The binder covers a patch of a Microbacterium siderophore-interacting protein made of a helix, the edges of nearby strands and several loops. The patch mixes nonpolar side chains and exposed backbone with acidic and basic groups.

Target sequence: MGWTGYGLHWHPGDAGRFLIIADETAFPAVRGILDSLGPDARAEVILECGHPADDLISPAAPDTTRVHRVLRDAPDSTAIERAVHAWGATHGASAREDTAFYAWIAGESGMTTGIRRYLTSDLGIPKDRVSFLGYWRRGGPLVG

Starting binder: DLKEVAEEFARTGKVSDETAKKVLKKAKEMGANIEALKEQFSGDRRLLVISAAFIILRKEPGMREPFLEAVRKALQ

The predicted pose of the binder on its target:
Amino acid sequence: MGWTGYGLHWHPGDAGRFLIIADETAFPAVRGILDSLGPDARAEVILECGHPADDLISPAAPDTTRVHRVLRDAPDSTAIERAVHAWGATHGASAREDTAFYAWIAGESGMTTGIRRYLTSDLGIPKDRVSFLGYWRRGGPLVG
Amino acid sequence: DLKEVAEEFARTGKVSDETAKKVLKKAKEMGANIEALKEQFSGDRRLLVISAAFIILRKEPGMREPFLEAVRKALQ
Repeated sequence: MGWTGYGLHWHPGDAGRFLIIADETAFPAVRGILDSLGPDARAEVILECGHPADDLISPAAPDTTRVHRVLRDAPDSTAIERAVHAWGATHGASAREDTAFYAWIAGESGMTTGIRRYLTSDLGIPKDRVSFLGYWRRGGPLVG
Repeated sequence: DLKEVAEEFARTGKVSDETAKKVLKKAKEMGANIEALKEQFSGDRRLLVISAAFIILRKEPGMREPFLEAVRKALQ
């Protein structure tokens, strides 16, 4: 394992059911996570990107993985948050009760924080089964 | 710049230390959390640089298509 591919905030323990939420800045990490999963794992991936050609995940996704690609509809799009809310309306209760469930969220800091809050506070999924990491922030400062 | 990264990926499937440093510096200027990226990808400079490049492309998309093609080839 070391520090490669699925690193610091990927601690699924013995989980077998995964929700992975990412914008395109996290696609290399998502590839590494999916490559690390065993054949019995079930993964659902909700991806945000600006263009279908940016989707590095769907062409390589294993058969045990479903990928839902969400295209940004504006510069400050909330489309991925809406897709996660739709997922939560259908699957949130079962995920909350499922000790094999693990969620991983990465990308822009506002998005990762907001989705983590939705999963833990609104859906009641225990915090130790949800991981999140901000790779960048919208409006981040220039050097200086 | 990302042109140099795309050409290096297409030719070798790898990224030099010098190229990686340039991309990481630019990505930081655009809001990247360099420490988080390094922790995530400490064992694979290619993935580090790809993630950082996507942050750059969110604001400066001029090399998007050539870069994506090079990445798809390198990750096959």

Every structure and outcome here comes from computation, so effects on binding are plausible estimates and not measurements. Each step edits the baseline, the best binder so far.

## Step 1: F41Y

Problem: What does F41Y do in the loop after the binder's third helix?

Solution: The modelled interaction gets stronger. Phenylalanine rests on target P28 and A29. Tyrosine keeps that packing and adds hydrogen bonds to the backbone of target T25 and A29, so its hydroxyl probably earns the gain. F41Y joins the baseline.

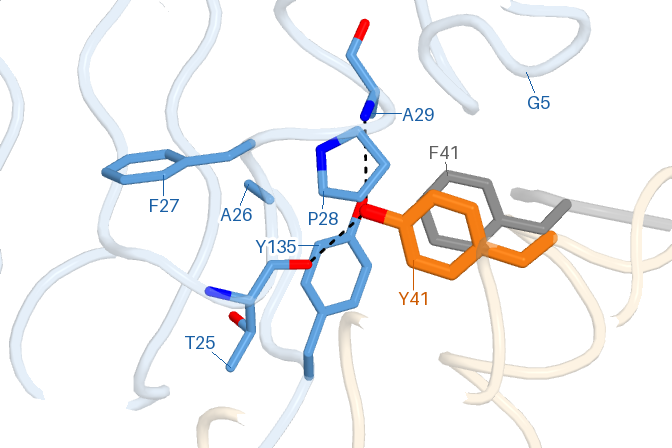
F41Y near target T25, P28 and A29, with the old side chain gray, the new one orange and target residues blue. Only one of the repeated predictions is pictured each time, with dashes for its possible hydrogen bonds; a bond that most other predictions lack is treated as absent in the text.

## Step 2: R58K/R64Y

Problem: How does R58K/R64Y, in the fourth and fifth helices, compare?

Solution: Predicted binding stays about level. Lysine forms a salt bridge with target E24 and escapes the like charge of target R138, though it remains near target R72. Tyrosine trades a salt bridge with target D54 for hydrogen bonds to target E24, G50 and D54. Gains and losses may cancel, and the baseline stands.

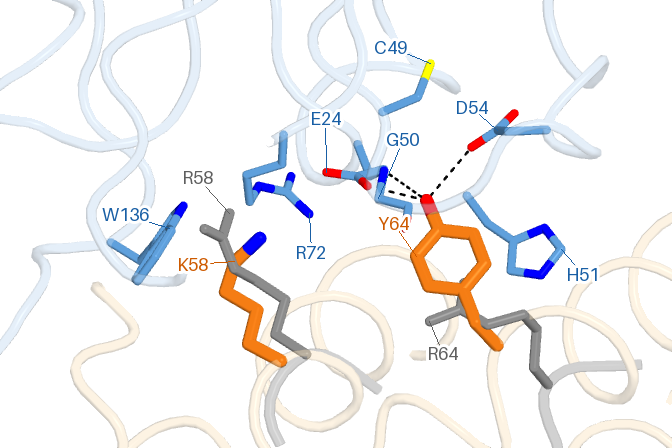
R58K/R64Y with target E24, H51, D54, R72 and W136.

## Step 3: E65Q

Problem: What happens when E65Q removes a charge from the fifth helix?

Solution: The edit is predicted to be harmless, but brings no gain and is not kept. Glutamate only grazes target A53 and glutamine finds no lasting partner, so this charge seems to matter little.

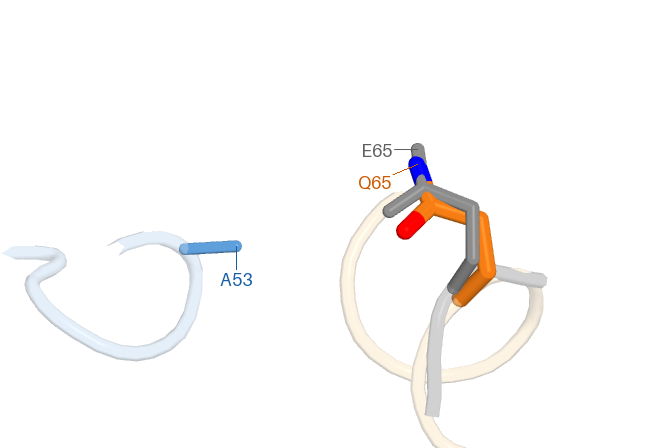
E65Q beside target A53.

## Step 4: G43N/I55V/V71A/R72K

Problem: What comes of G43N/I55V/V71A/R72K, spread over a loop and the last two helices?

Solution: The set is predicted to boost binding and becomes the baseline. V55 keeps isoleucine's contact with target W136 but leaves target T25. Alanine at 71 loosens valine's packing on target L56, while binder positions 43 and 72 remain marginal. Binder L75 now settles against target P28, R31 and L56. Smaller side chains may let the helices seat better, but no single edit can be credited.

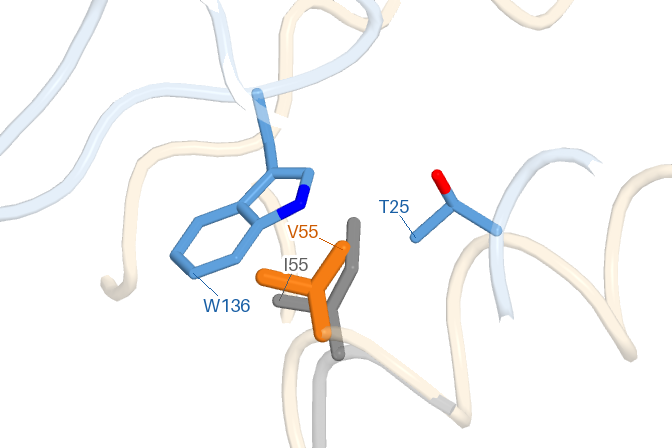
I55V with target T25 and W136.

## Step 5: E39S/Y41L

Problem: How does the binder fare with E39S/Y41L, in and just after the third helix?

Solution: It is predicted to bind worse, so the baseline stays. Serine gives up glutamate's packing on target L8. Leucine still meets target A29, but loses target P28 and cannot make tyrosine's side-chain hydrogen bonds. Binder Q40 also lets go of target G7 and L8. Either edit could be responsible.

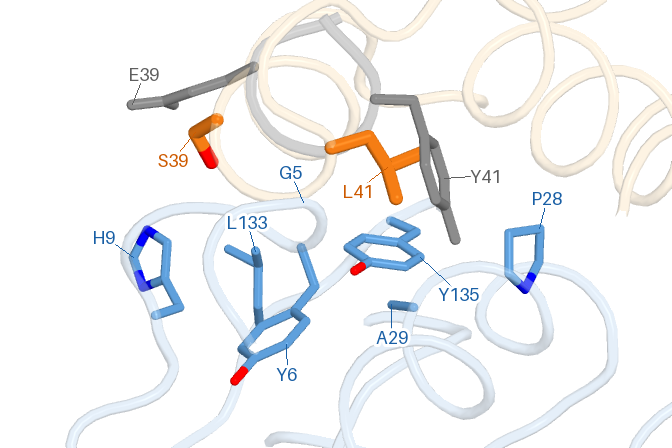
Y41L/E39S with target H9, P28, A29 and Y135.

## Step 6: Y41F/N43G/V55I/P66E

Problem: What if Y41F/N43G/V55I/P66E restores three starting residues and replaces a fifth-helix proline?

Solution: The modelled interaction gets weaker, and the edits are dropped. Phenylalanine packs on target P28, A29 and Y135 but lacks tyrosine's hydrogen bonds. I55 regains target T25, while G43 and E66 have no stable partners. The missing hydroxyl is a plausible cause given step 1, though it is not isolated here.

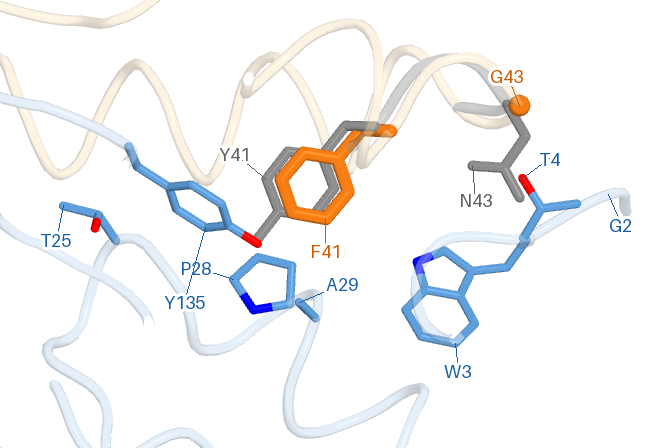
Y41F/N43G with target T4, T25, P28 and A29.

## Step 7: K28W/G31M/A32L/V55M

Problem: What does K28W/G31M/A32L/V55M do, enlarging residues in the second helix, the following loop and the fourth helix?

Solution: It is predicted to be severely damaging and is discarded. The model cannot place this variant reliably, so its contacts are unknown. In the baseline, binder G31 hydrogen-bonds backbone to backbone with target R137, A32 skims target Y135 and W136, and V55 rests on target W136. Extra bulk may crowd this close approach.

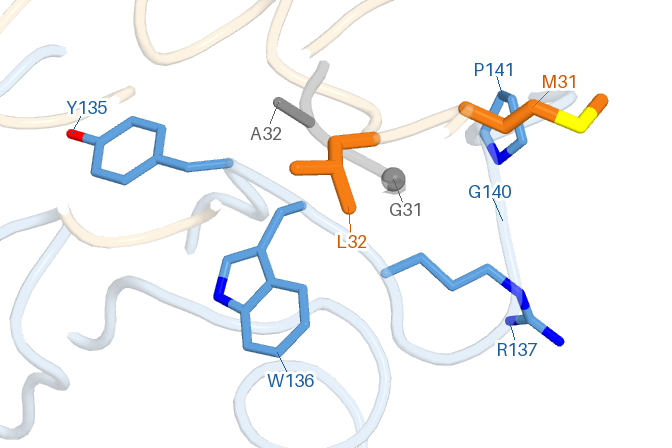
G31M/A32L laid onto the earlier design's pose, with target Y135, W136 and R137.

## Step 8: L47A

Problem: What follows when L47A shortens a side chain in the fourth helix?

Solution: The edit is predicted to diminish binding, so leucine stays. Both residues touch target P28, but a methyl group presumably buries less of the proline ring. A contact can survive and still be worth less.

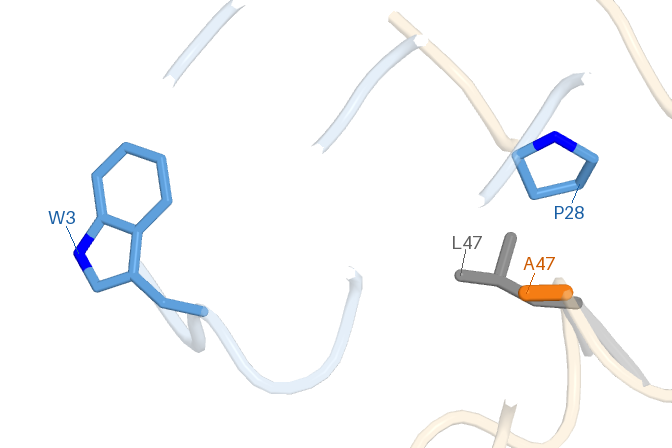
L47A with target W3 and P28.

## Step 9: K28G

Problem: What is the effect of K28G, which removes a second-helix side chain?

Solution: It is predicted to be tolerated, without displacing the baseline. Lysine and glycine both merely brush target P141, suggesting that the lysine contributes little. Farther away, binder K72 gains contacts with target A53 and L56 as binder L75 loses its own.

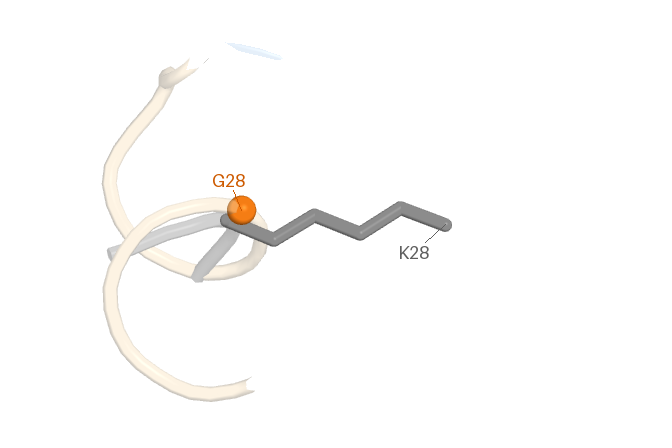
K28G, with no target residue close enough to be drawn.

## Step 10: L47G/F54D

Problem: How does L47G/F54D play out in the fourth helix?

Solution: The pair is predicted to be very harmful and is set aside. Glycine nearly loses leucine's contact with target P28. The binder's phenylalanine lay against target E24, D54 and L56, whereas aspartate meets target E24 and T25, putting acid beside acid. Lost nonpolar surface, repulsion and glycine's poor helix propensity could all contribute, despite new salt bridges elsewhere.

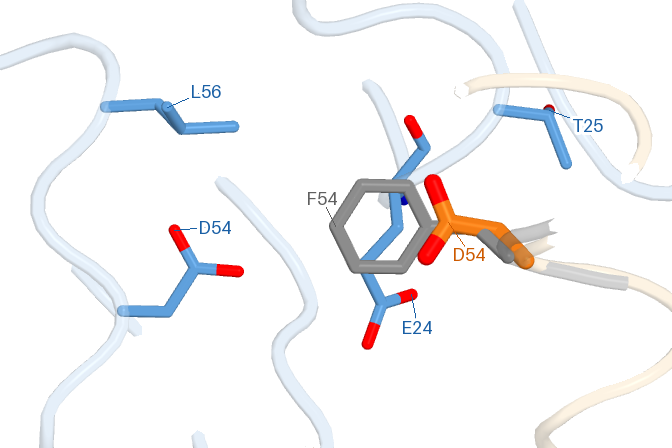
F54D with target E24, T25, D54 and L56.

## Step 11: E29K

Problem: What does the charge reversal E29K do in the second helix?

Solution: The modelled interaction is essentially unchanged, and so is the baseline. Glutamate has no consistent target contact, and lysine only just reaches target P141 and L142. Either charge seems acceptable at this edge.

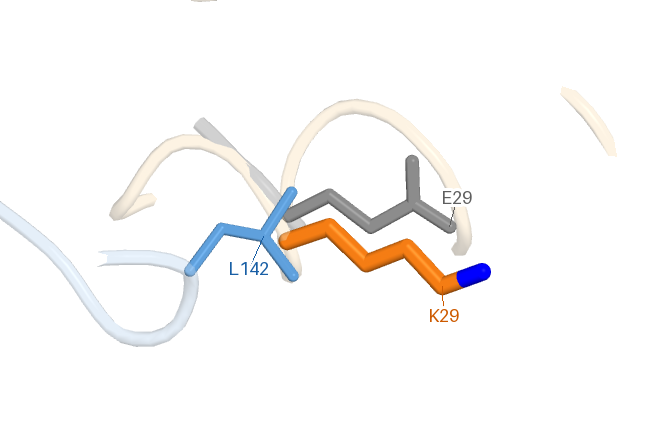
E29K near target L142.

## Step 12: A36H/Y41F/R58A/L75S

Problem: What results from A36H/Y41F/R58A/L75S, scattered across the binding face?

Solution: The variant is predicted to bind far worse and is not adopted. Histidine improves on alanine's light touch, packing on target L133 and hydrogen-bonding to the backbone of target G134. But phenylalanine loses tyrosine's hydrogen bonds, A58 keeps target W136 while leaving target R72, and serine abandons target P28, R31 and L56 for target W3. These losses may together outweigh whatever histidine offers.

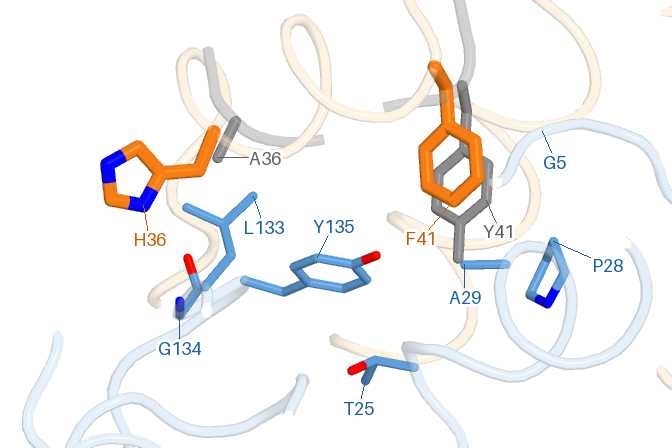
Y41F/A36H with target T25, P28, L133, G134 and Y135.

## Step 13: V5A/A36V

Problem: How does V5A/A36V, in the first and third helices, turn out?

Solution: The pair is predicted to be advantageous and is carried forward. Binder position 5 stays clear of the interface. At 36, alanine hardly reaches target G134 and Y135, while valine packs on target L133 and Y135. That nonpolar fit is the likelier explanation, though V5A could act through the binder's fold.

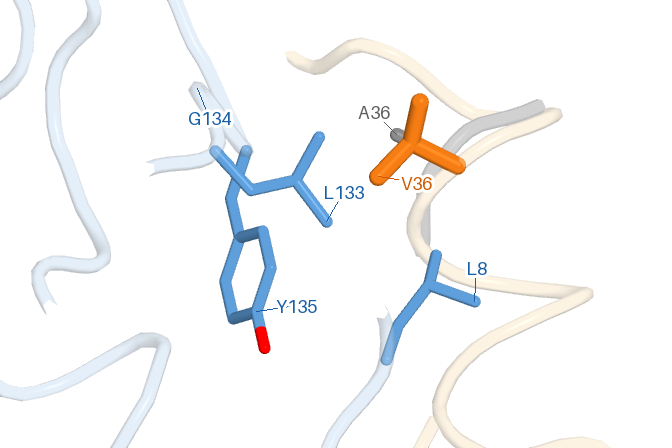
A36V with target L8, L133, G134 and Y135.

## Step 14: S51R/K72Y

Problem: What does S51R/K72Y do in the last two helices?

Solution: It is predicted to diminish binding sharply, leaving the baseline in place. No trustworthy bound arrangement emerges. In the baseline, binder S51 sits against target T25 and hydrogen-bonds to its backbone, and K72 lies on target L56. Arginine may not fit serine's space, but tyrosine's part cannot be separated.

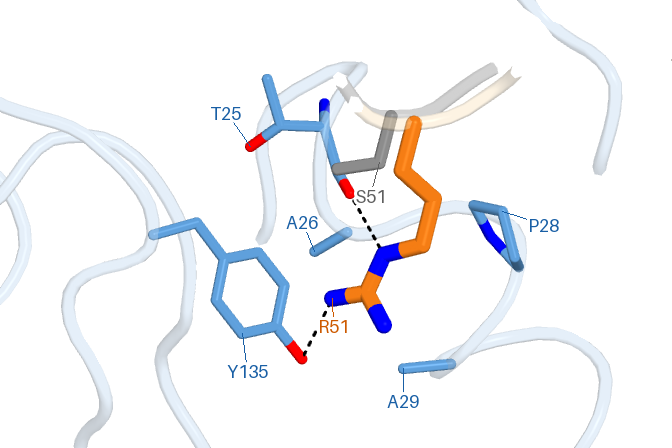
S51R with target T25, A26, P28 and A29.

## Step 15: M30Y/A53G

Problem: What about M30Y/A53G, in the second and fourth helices?

Solution: The modelled interaction weakens, and neither edit is kept. Methionine and tyrosine both only skim the target loop around W136 and R137, and binder position 53 has no regular target contact. The contacts do not explain the loss, though glycine may destabilize the helix.

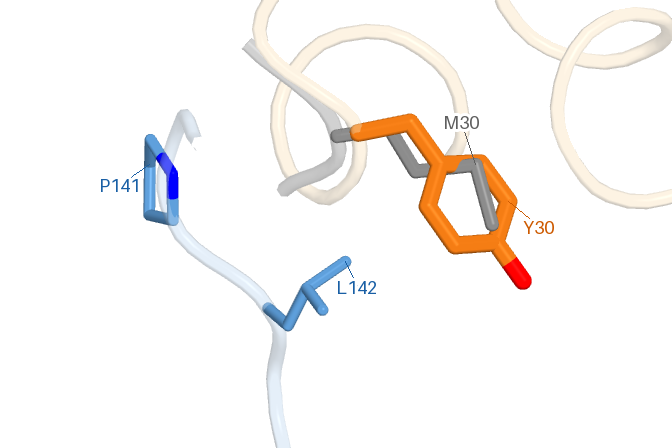
M30Y near target P141 and L142.

## Step 16: K28L/Q40F

Problem: Where does K28L/Q40F, in the second and third helices, lead?

Solution: It is predicted to be highly damaging and is dropped. Leucine, like lysine, grazes target P141. Glutamine packed on target G7, L8, A29 and Y135, hydrogen-bonding to Y135 and the L8 backbone. Phenylalanine holds none of these, and binder Y41 slips from target T25 and P28. Losing the amide is the likelier cause, although Q40F is not tested alone.

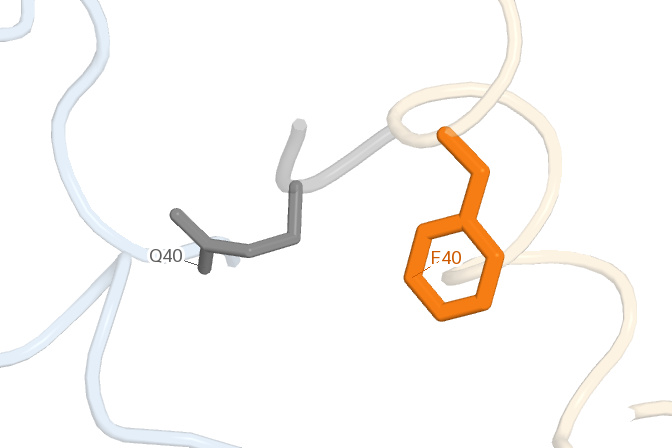
Q40F with the old binder laid onto the new pose and no target residue close enough to be drawn.

## What this target wants

The best design is the baseline from step 13, V5A/A36V/F41Y/G43N/I55V/V71A/R72K relative to the start. It is predicted to bind far better than the starting binder, with a confidently modelled interface.

Final binder: DLKEAAEEFARTGKVSDETAKKVLKKAKEMGANIEVLKEQYSNDRRLLVISAAFVILRKEPGMREPFLEAAKKALQ

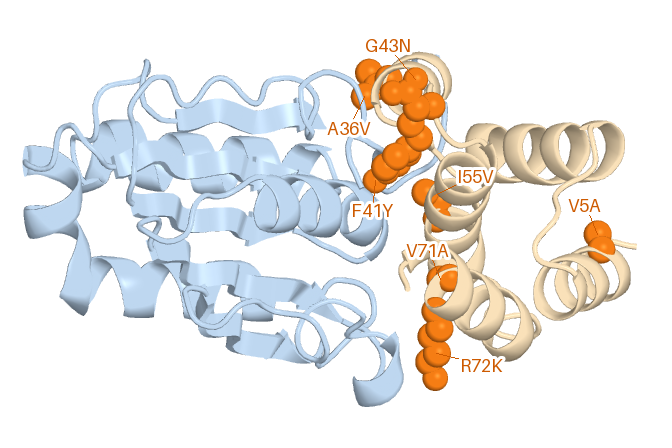
The final complex, with the target pale blue, the binder pale orange and side chains that differ from the start as orange spheres.

The predictions favor a binder that combines nonpolar packing with hydrogen bonds to exposed target backbone. The clearest evidence is for tyrosine at binder position 41, by target T25, P28 and A29, and leucine over alanine at 47, on target P28.

Combined edits also point to valine at binder position 36 against target L133 and Y135, glutamine at 40 bridging target L8 and Y135, a small polar residue at 51 by target T25, and nonpolar bulk at 54 and 75. Binder G31 and N33 pair with the backbone of target R137 and Y135.

Variants that crowd binder positions 31, 32 or 51, put an acid at 54, or strip the polar groups from 40 or 41 are all predicted to bind worse. The charges at binder positions 28, 29 and 65 appear to matter little.